# Stepwise mutation of a nanobody against AseR

The target was the HTH-type transcriptional repressor AseR: MGITKTEHFTEEQNELAILAKAIGHPARIAIIQHLIKVNSCICGDIVNELPLSQPTVSQHLKELKNAGLIKGNFEGNAICYCLNEEGFDKIKGFFEHINIYLENKKTQCC

The starting nanobody, numbered sequentially like the target, was: EVQLVESGGGLVQPGGSLRLSCAASGYSVSDLDMGWYRQAPGKGREFVAAILFGGETFYADSVKGRFTISRDNSKNTVYLQMNSLRAEDTAVYYCAAAEVGRSEFDYWGQGTQVTVSS

Predicted complex (target, then binder):
């Protein structure tokens, strides 16, 4: 198994890689998509929303939290999980930059 | 299975301070949402403070500004620093935990008595 040498890359490149790696799992994509779909925090047992065991769901939530992509909230004695919208800023900007490049290339092609 | 052991309770004078500890075993506190509840004689269990696995903290209005919840992952322990104690803070204090992804606390300690009297 190879280890990426982070000292050879910019801090921004390393941060983007951490975010992409955190998103890059079907279970974590499903969690993110569900949070978007409900357009709010989930204040019920998120384990019930996924076809995964409790320890597996907990690990995926930890990966997303450690990357700063979700945050917790406490409402009416309930524990809730929400997207951390600011946590997506860097990877959002990266994809926006790609999109601008691709759109400009289309206009140059013809 | 998560097991929780509270300590640090005792008798203290009004205006005094205590620090409660909740040692967890069977799970890392970095993987838990944790909180403190209290129950005075003849009353229901009352929320005091919570610290979620990402570090977010929440407090009941009655303790805000006087109590501080914190977590030490290296000791697998959550603390409740209680300052400016009042007689109405007298209760059994319970540590509570939930696995990340759960909406309610499922694991409870046995409780530690805090008594505030002159």

All structures and binding effects were computed, and none was measured experimentally.

## Step 1: R102K

R102, in the nanobody's CDR3, lay against target D45 and Q54 and formed a salt bridge with D45. With R102K, the predicted grip on the target neither tightened nor loosened, and the starting design remained the template for further mutation. Lysine touched the same residues without forming the salt bridge, which suggested that this charge pair contributed little.

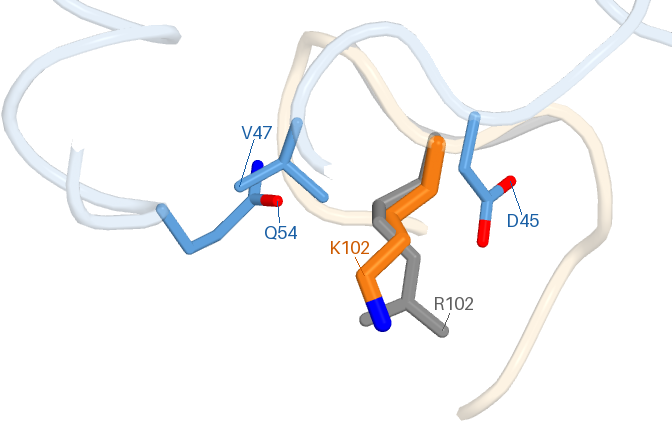
R102K beside target D45, V47 and Q54, with the old side chain in gray, the new one in orange and target residues in blue. Each close-up shows one of several predicted models, with close polar atoms joined by dashes; some don't hold up in repeat predictions, and the text doesn't count them.

## Step 2: G101L

The backbone of CDR3 residue G101 was hydrogen-bonded to target Y81 and to the backbone of target I46. When G101L was made, modelled recognition of the target deteriorated sharply, and the template was kept. The variant could not be placed reliably on AseR. Glycine lacks a side chain and may have allowed a close backbone approach that leucine hindered.

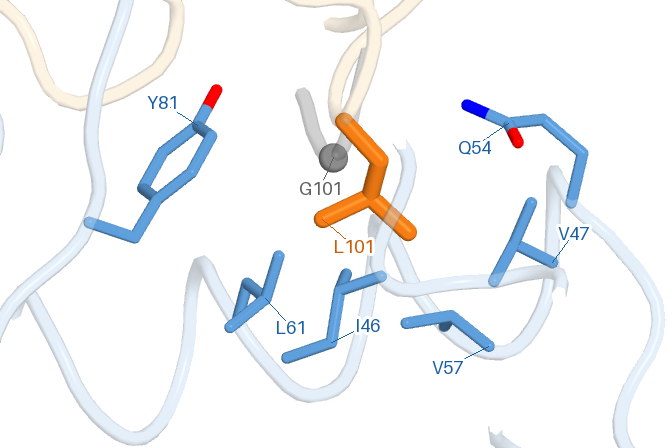
G101L with target I46, V47, Q54, V57, L61 and Y81.

## Step 3: E99Y

E99, in CDR3, rested against target Q54. The predicted affinity of the E99Y variant rose above that of the starting design, and it became the template. Tyrosine also rested on Q54, while binder G101 lost its hydrogen bond to target Y81 and binder R102 lost contact with Q54. These changes did not explain the gain, although an aromatic ring may have offered the glutamine a broader surface than a carboxylate did.

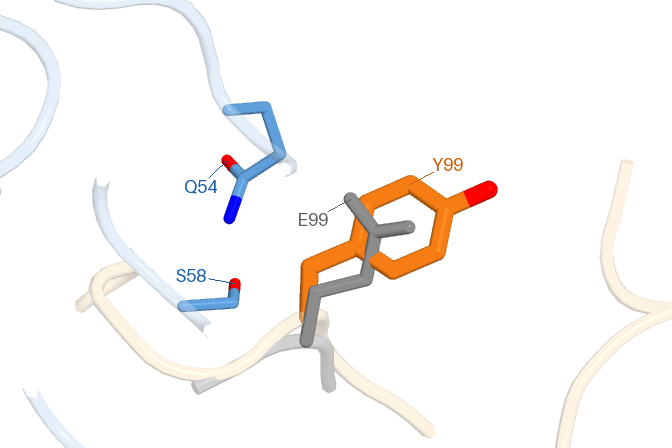
E99Y with target Q54 and S58.

## Step 4: L52W, G101Y and F105L

L52, in CDR2, contacted target G72, N73 and I79. In CDR3, G101 shared a backbone hydrogen bond with target I46, and F105 lay against target F74 and I79. Together, L52W, G101Y and F105L gave a far worse binder in the prediction and were discarded. No dependable binding geometry emerged. Crowding at positions 52 and 101 and loss of aromatic packing at 105 were all plausible causes, but they could not be separated.

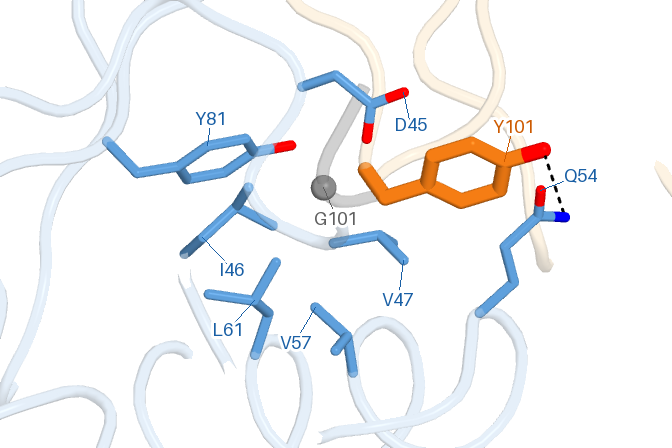
G101Y with target D45, I46, V47, Q54, V57, L61 and Y81.

## Step 5: L52Y

L52Y changed only the CDR2 leucine that sat on target strand residues G72, N73 and I79. The computed interaction with the target suffered badly, so leucine was retained. The model did not settle on a trustworthy complex. A rigid ring tipped with a hydroxyl may have been too large for the space that leucine filled.

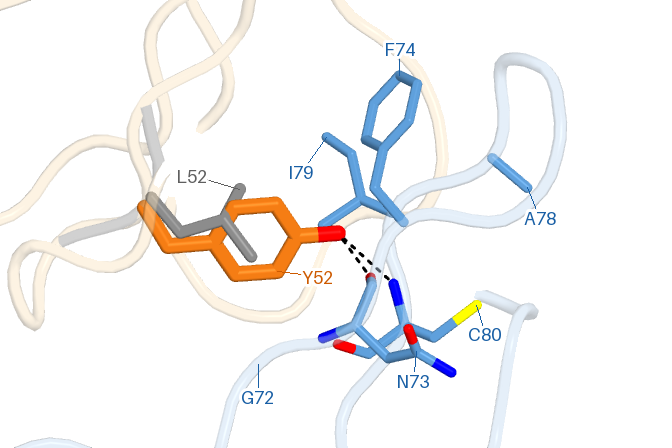
L52Y with target G72, N73, F74, A78, I79 and C80.

## Step 6: F58E

F58, in CDR2, leaned on target N73 and F74. The F58E variant was expected to bind far more weakly than the template and was set aside. Glutamate still reached F74 but no longer N73. Nearby contacts shifted too: binder F47 lost target F74, binder L52 exchanged N73 for F74, and binder F53 left target Y81 and gained N66. Placing a charge where aromatic rings had clustered probably disrupted a hydrophobic patch.

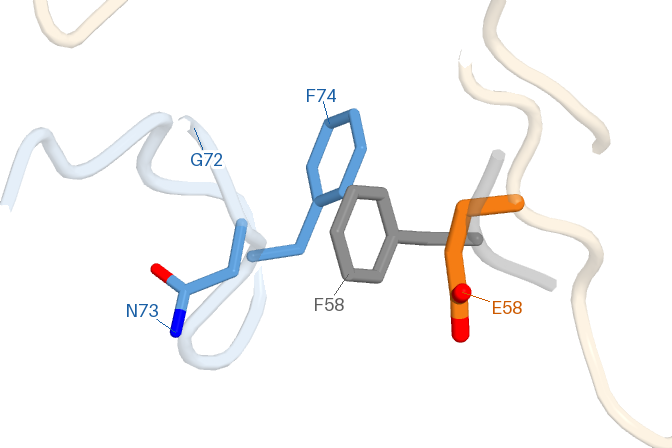
F58E with target G72, N73 and F74.

## Step 7: D33E

D33, in CDR1, touched target I79 and was hydrogen-bonded to target Y81. The modelled grip of the D33E variant was about as tight as before, and the template stood. Glutamate preserved these interactions, while binder L52 lost target N73 and I79 and binder V100 gained target K62, among other shifts. The longer acid seemed to be accommodated without net benefit.

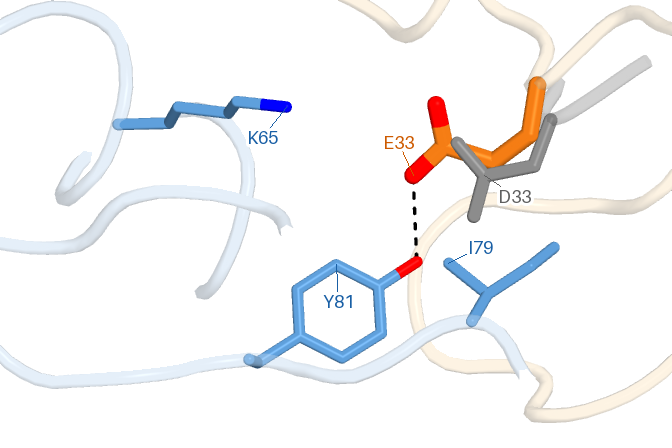
D33E with target K65, I79 and Y81.

## Step 8: F53M

F53, in CDR2, was in contact with target K62, K65 and Y81. With F53M in place, predicted recognition continued essentially unaltered, and the mutation was not carried forward. Methionine met the same residues, suggesting that a flexible hydrophobic chain could cover the lysine stems and the tyrosine about as well as a ring.

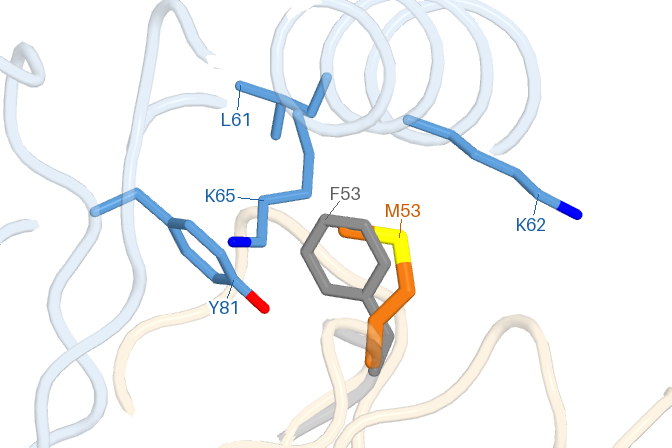
F53M with target L61, K62, K65 and Y81.

## Step 9: F58I, Y99D and V100I

Binder F58 lay on target N73 and F74, and binder Y99 on target Q54. V100, in CDR3, contacted S58 and L61 of a target helix, with backbone hydrogen bonds to Q54 and S58. With F58I, Y99D and V100I combined, computed affinity sank far below that of the template, which was kept. The complex was too uncertain for contacts to be read. Removing aromatic surface or enlarging position 100 could have been responsible, but no mutation was tested alone.

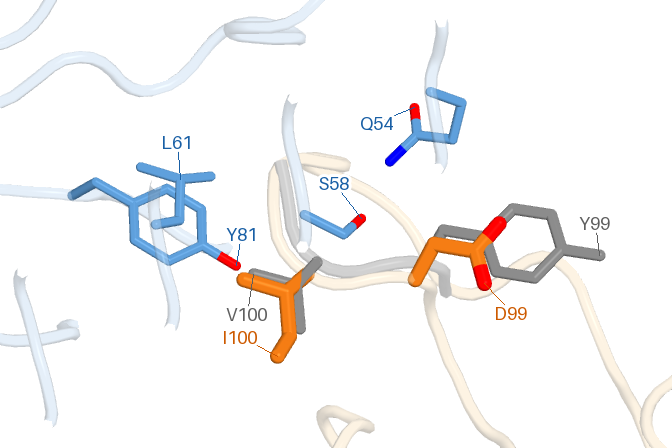
V100I and Y99D with target Q54, S58, L61 and Y81.

## Step 10: E56H

E56, in CDR2, formed a salt bridge with target K65 and a hydrogen bond to the backbone of target G72. E56H yielded a worse predicted binder and was dropped. Histidine made no persistent contact with AseR. Being mostly uncharged at neutral pH and differently shaped, it probably could not stand in for the carboxylate.

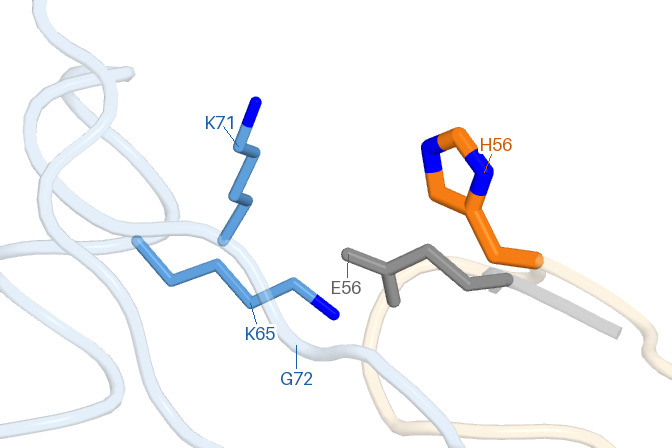
E56H with target K65, K71 and G72.

## Step 11: D31N, S103A and D106T

D31, in CDR1, formed a salt bridge with target K62. S103, in CDR3, lay against target G44 and D45, hydrogen-bonded to D45 through side chain and backbone, and paired with the backbone of target I79. Binder D106 had no lasting target contact. The modelled interaction benefited from D31N, S103A and D106T together, and this variant became the template.

N31 replaced the salt bridge with a hydrogen bond to K62. A103 gave up the side-chain bond but kept the backbone bonds and the G44 contact. Binder G101 regained its bond to target Y81, and binder R102 now touched target V47 and hydrogen-bonded to Q54. CDR3 may have seated better, although no single mutation could be credited.

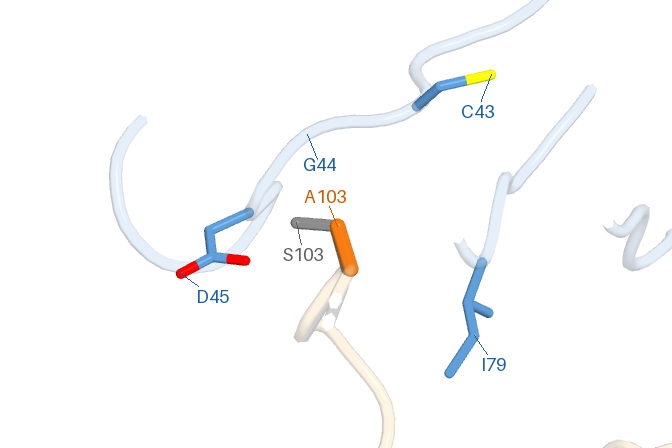
S103A with target C43, G44, D45 and I79.

## Step 12: D33N

Binder D33 still sat against target I79 and hydrogen-bonded to target Y81. The D33N variant was expected to bind more tightly than the template and replaced it. Asparagine kept the same interactions, while the backbone of binder R102 gained a hydrogen bond to Y81 and binder V100 lost contact with that tyrosine. Since glutamate had made little difference, removal of the charge was the likely benefit: an amide costs less to bury beside isoleucine than a carboxylate does.

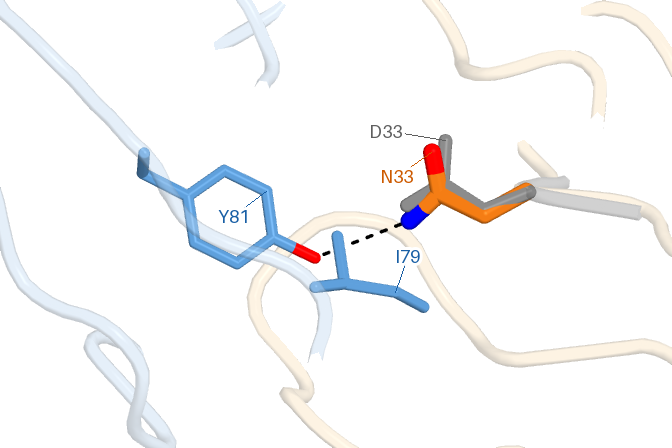
D33N with target I79 and Y81.

## Step 13: G101K

In this template, the backbone of binder G101 was hydrogen-bonded to target Y81 and to the backbones of target I46 and V47. The predicted grip of the G101K variant loosened greatly, and glycine stayed. Lysine touched V47 and hydrogen-bonded to target Q54, but the backbone bonds at this position disappeared, and binder R102 stopped resting on target D45 and V47. Making room for a side chain appeared to displace the loop.

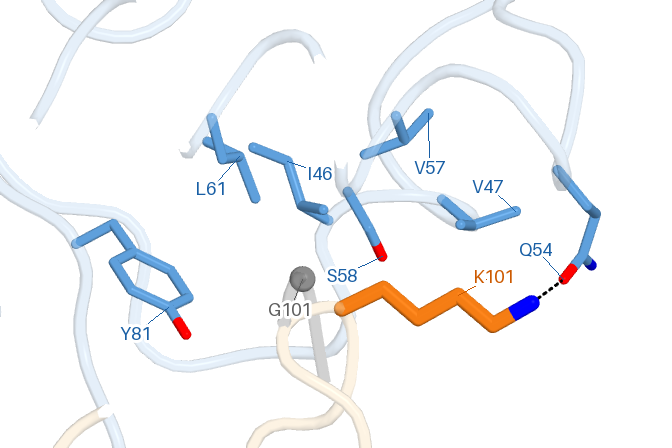
G101K with target I46, V47, Q54, V57, S58, L61 and Y81.

## Step 14: L52S, F58W and E104S

Binder L52 covered target G72, N73 and I79, binder F58 met target N73 and F74, and E104 in CDR3 only grazed target D45. When L52S, F58W and E104S were introduced, computed recognition deteriorated, and the template was unchanged. W58 spanned G72, N73 and F74 and hydrogen-bonded to N73, but S52 scarcely reached G72, and S104 remained peripheral. Binder Y37 also lost its hydrogen bond to target N77. Loss of the leucine packing may have outweighed the tryptophan's new contacts, though the effects were not isolated.

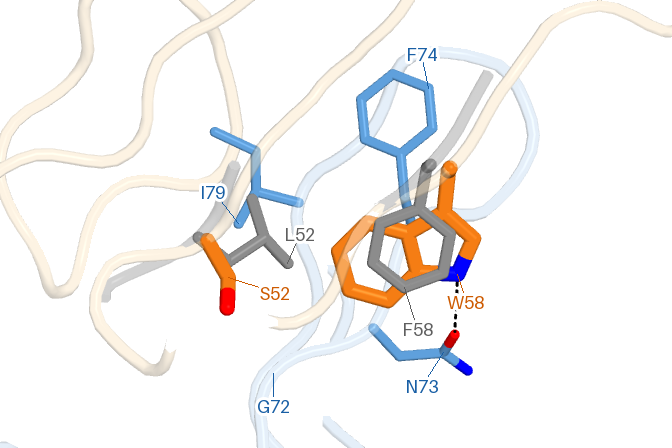
F58W and L52S with target G72, N73, F74 and I79.

## Step 15: G101N

G101N placed a small polar side chain on the CDR3 residue whose backbone bonded to target I46, V47 and Y81. The variant's predicted affinity fell far below the template's, and it was not adopted. Asparagine kept the I46 bond, hydrogen-bonded to target Q54 and touched target V57, but lost the bonds to V47 and Y81. The backbone of binder V100 exchanged Q54 for Y81. Even a modest side chain seemed to distort this network.

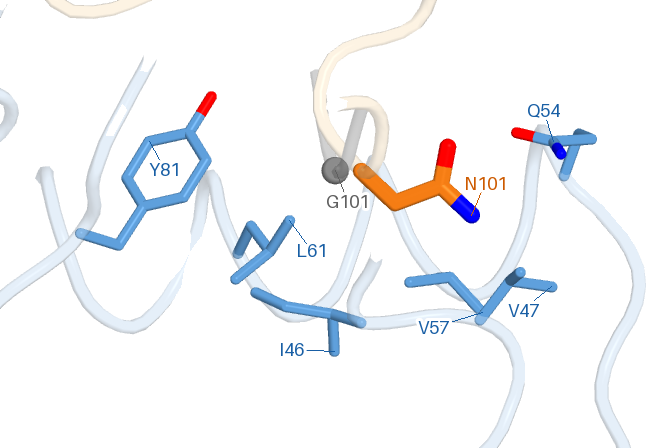
G101N with target I46, V47, Q54, V57, L61 and Y81.

## Step 16: G54W

G54, in the binder's CDR2, made only glancing contact with target K65. G54W produced a much poorer binder in the model and was rejected. Tryptophan lay across target L61, K65, I70, K71 and Y81, but binder L52 lost target N73 and I79, and binder Y37 lost its bond to target N77. The bulky ring probably gained its contacts by levering the rest of the interface out of position.

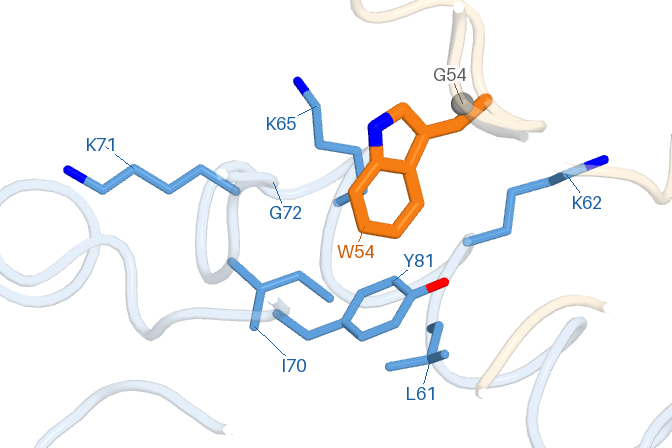
G54W, with the old binder superimposed on the new pose, beside target L61, K62, K65, I70, K71, G72 and Y81.

## Step 17: G101L

G101L was made in the current template, where binder G101 held target I46, V47 and Y81 through its backbone. The predicted interaction suffered severely, as in step 2, and the template was retained. Leucine kept the I46 bond and nestled against target I46, V47, Q54 and V57. However, the bonds to V47 and Y81 were lost, as were those from the backbone of binder V100 to target Q54 and S58. Added hydrophobic contact apparently could not compensate for the disturbed backbone pairing.

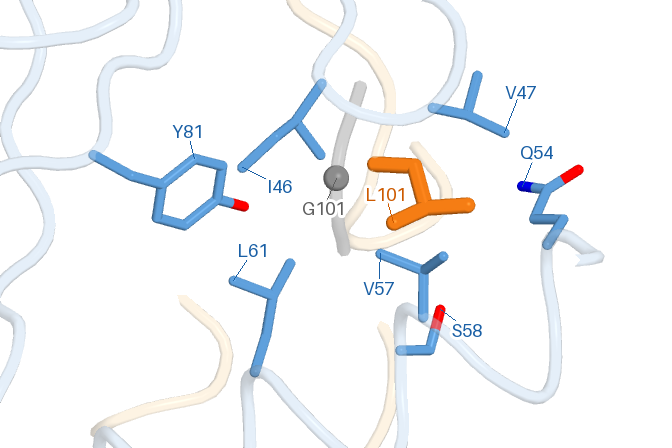
G101L with target I46, V47, Q54, V57, S58, L61 and Y81.

## Final design: D31N, D33N, E99Y, S103A and D106T

The best design was the template established in step 12. It was predicted to bind far better than the starting nanobody, and its interface was modelled with confidence.

Its sequence was: EVQLVESGGGLVQPGGSLRLSCAASGYSVSNLNMGWYRQAPGKGREFVAAILFGGETFYADSVKGRFTISRDNSKNTVYLQMNSLRAEDTAVYYCAAAYVGRAEFTYWGQGTQVTVSS

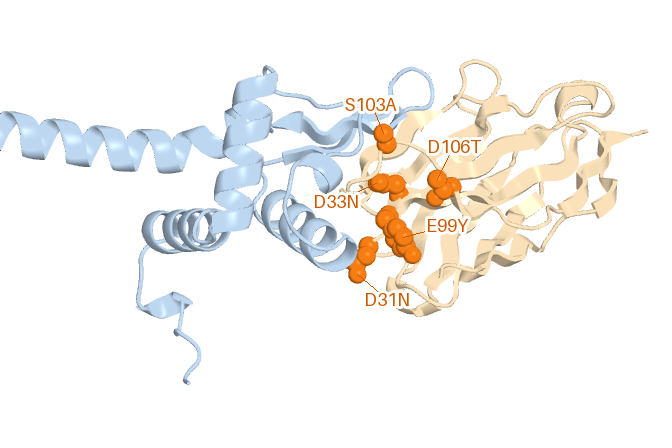
The whole final complex, with the target in pale blue, the binder in pale orange and side chains that differ from the start as orange spheres.

## What the predictions favored against AseR

The predictions favored a CDR3 whose backbone, from V100 to A103, hydrogen-bonded to target D45, I46, V47, Q54, S58, I79 and Y81. This arrangement appeared to need glycine at binder position 101, where leucine, lysine and asparagine were each very costly. Alanine sufficed at 103, lysine could replace arginine at 102, and tyrosine was preferred to glutamate at 99.

A largely hydrophobic binder surface of F47, A50, L52, F58 and F105 covered the target strands around F74 and I79. The models favored leucine at binder position 52 and phenylalanine at 58, and accepted either phenylalanine or methionine at 53. Among polar binder residues, they preferred a neutral amide at 33, facing target Y81, and glutamate over histidine at 56, near target K65 and G72. N31, A103 and T106 in the binder were supported only as a group.

The changes to avoid, on these predictions, were a side chain at binder position 101, a bulky ring at 52 or 54, and an acid at 58. New side-chain contacts did not pay when they came at the expense of the existing backbone bonds or strand packing.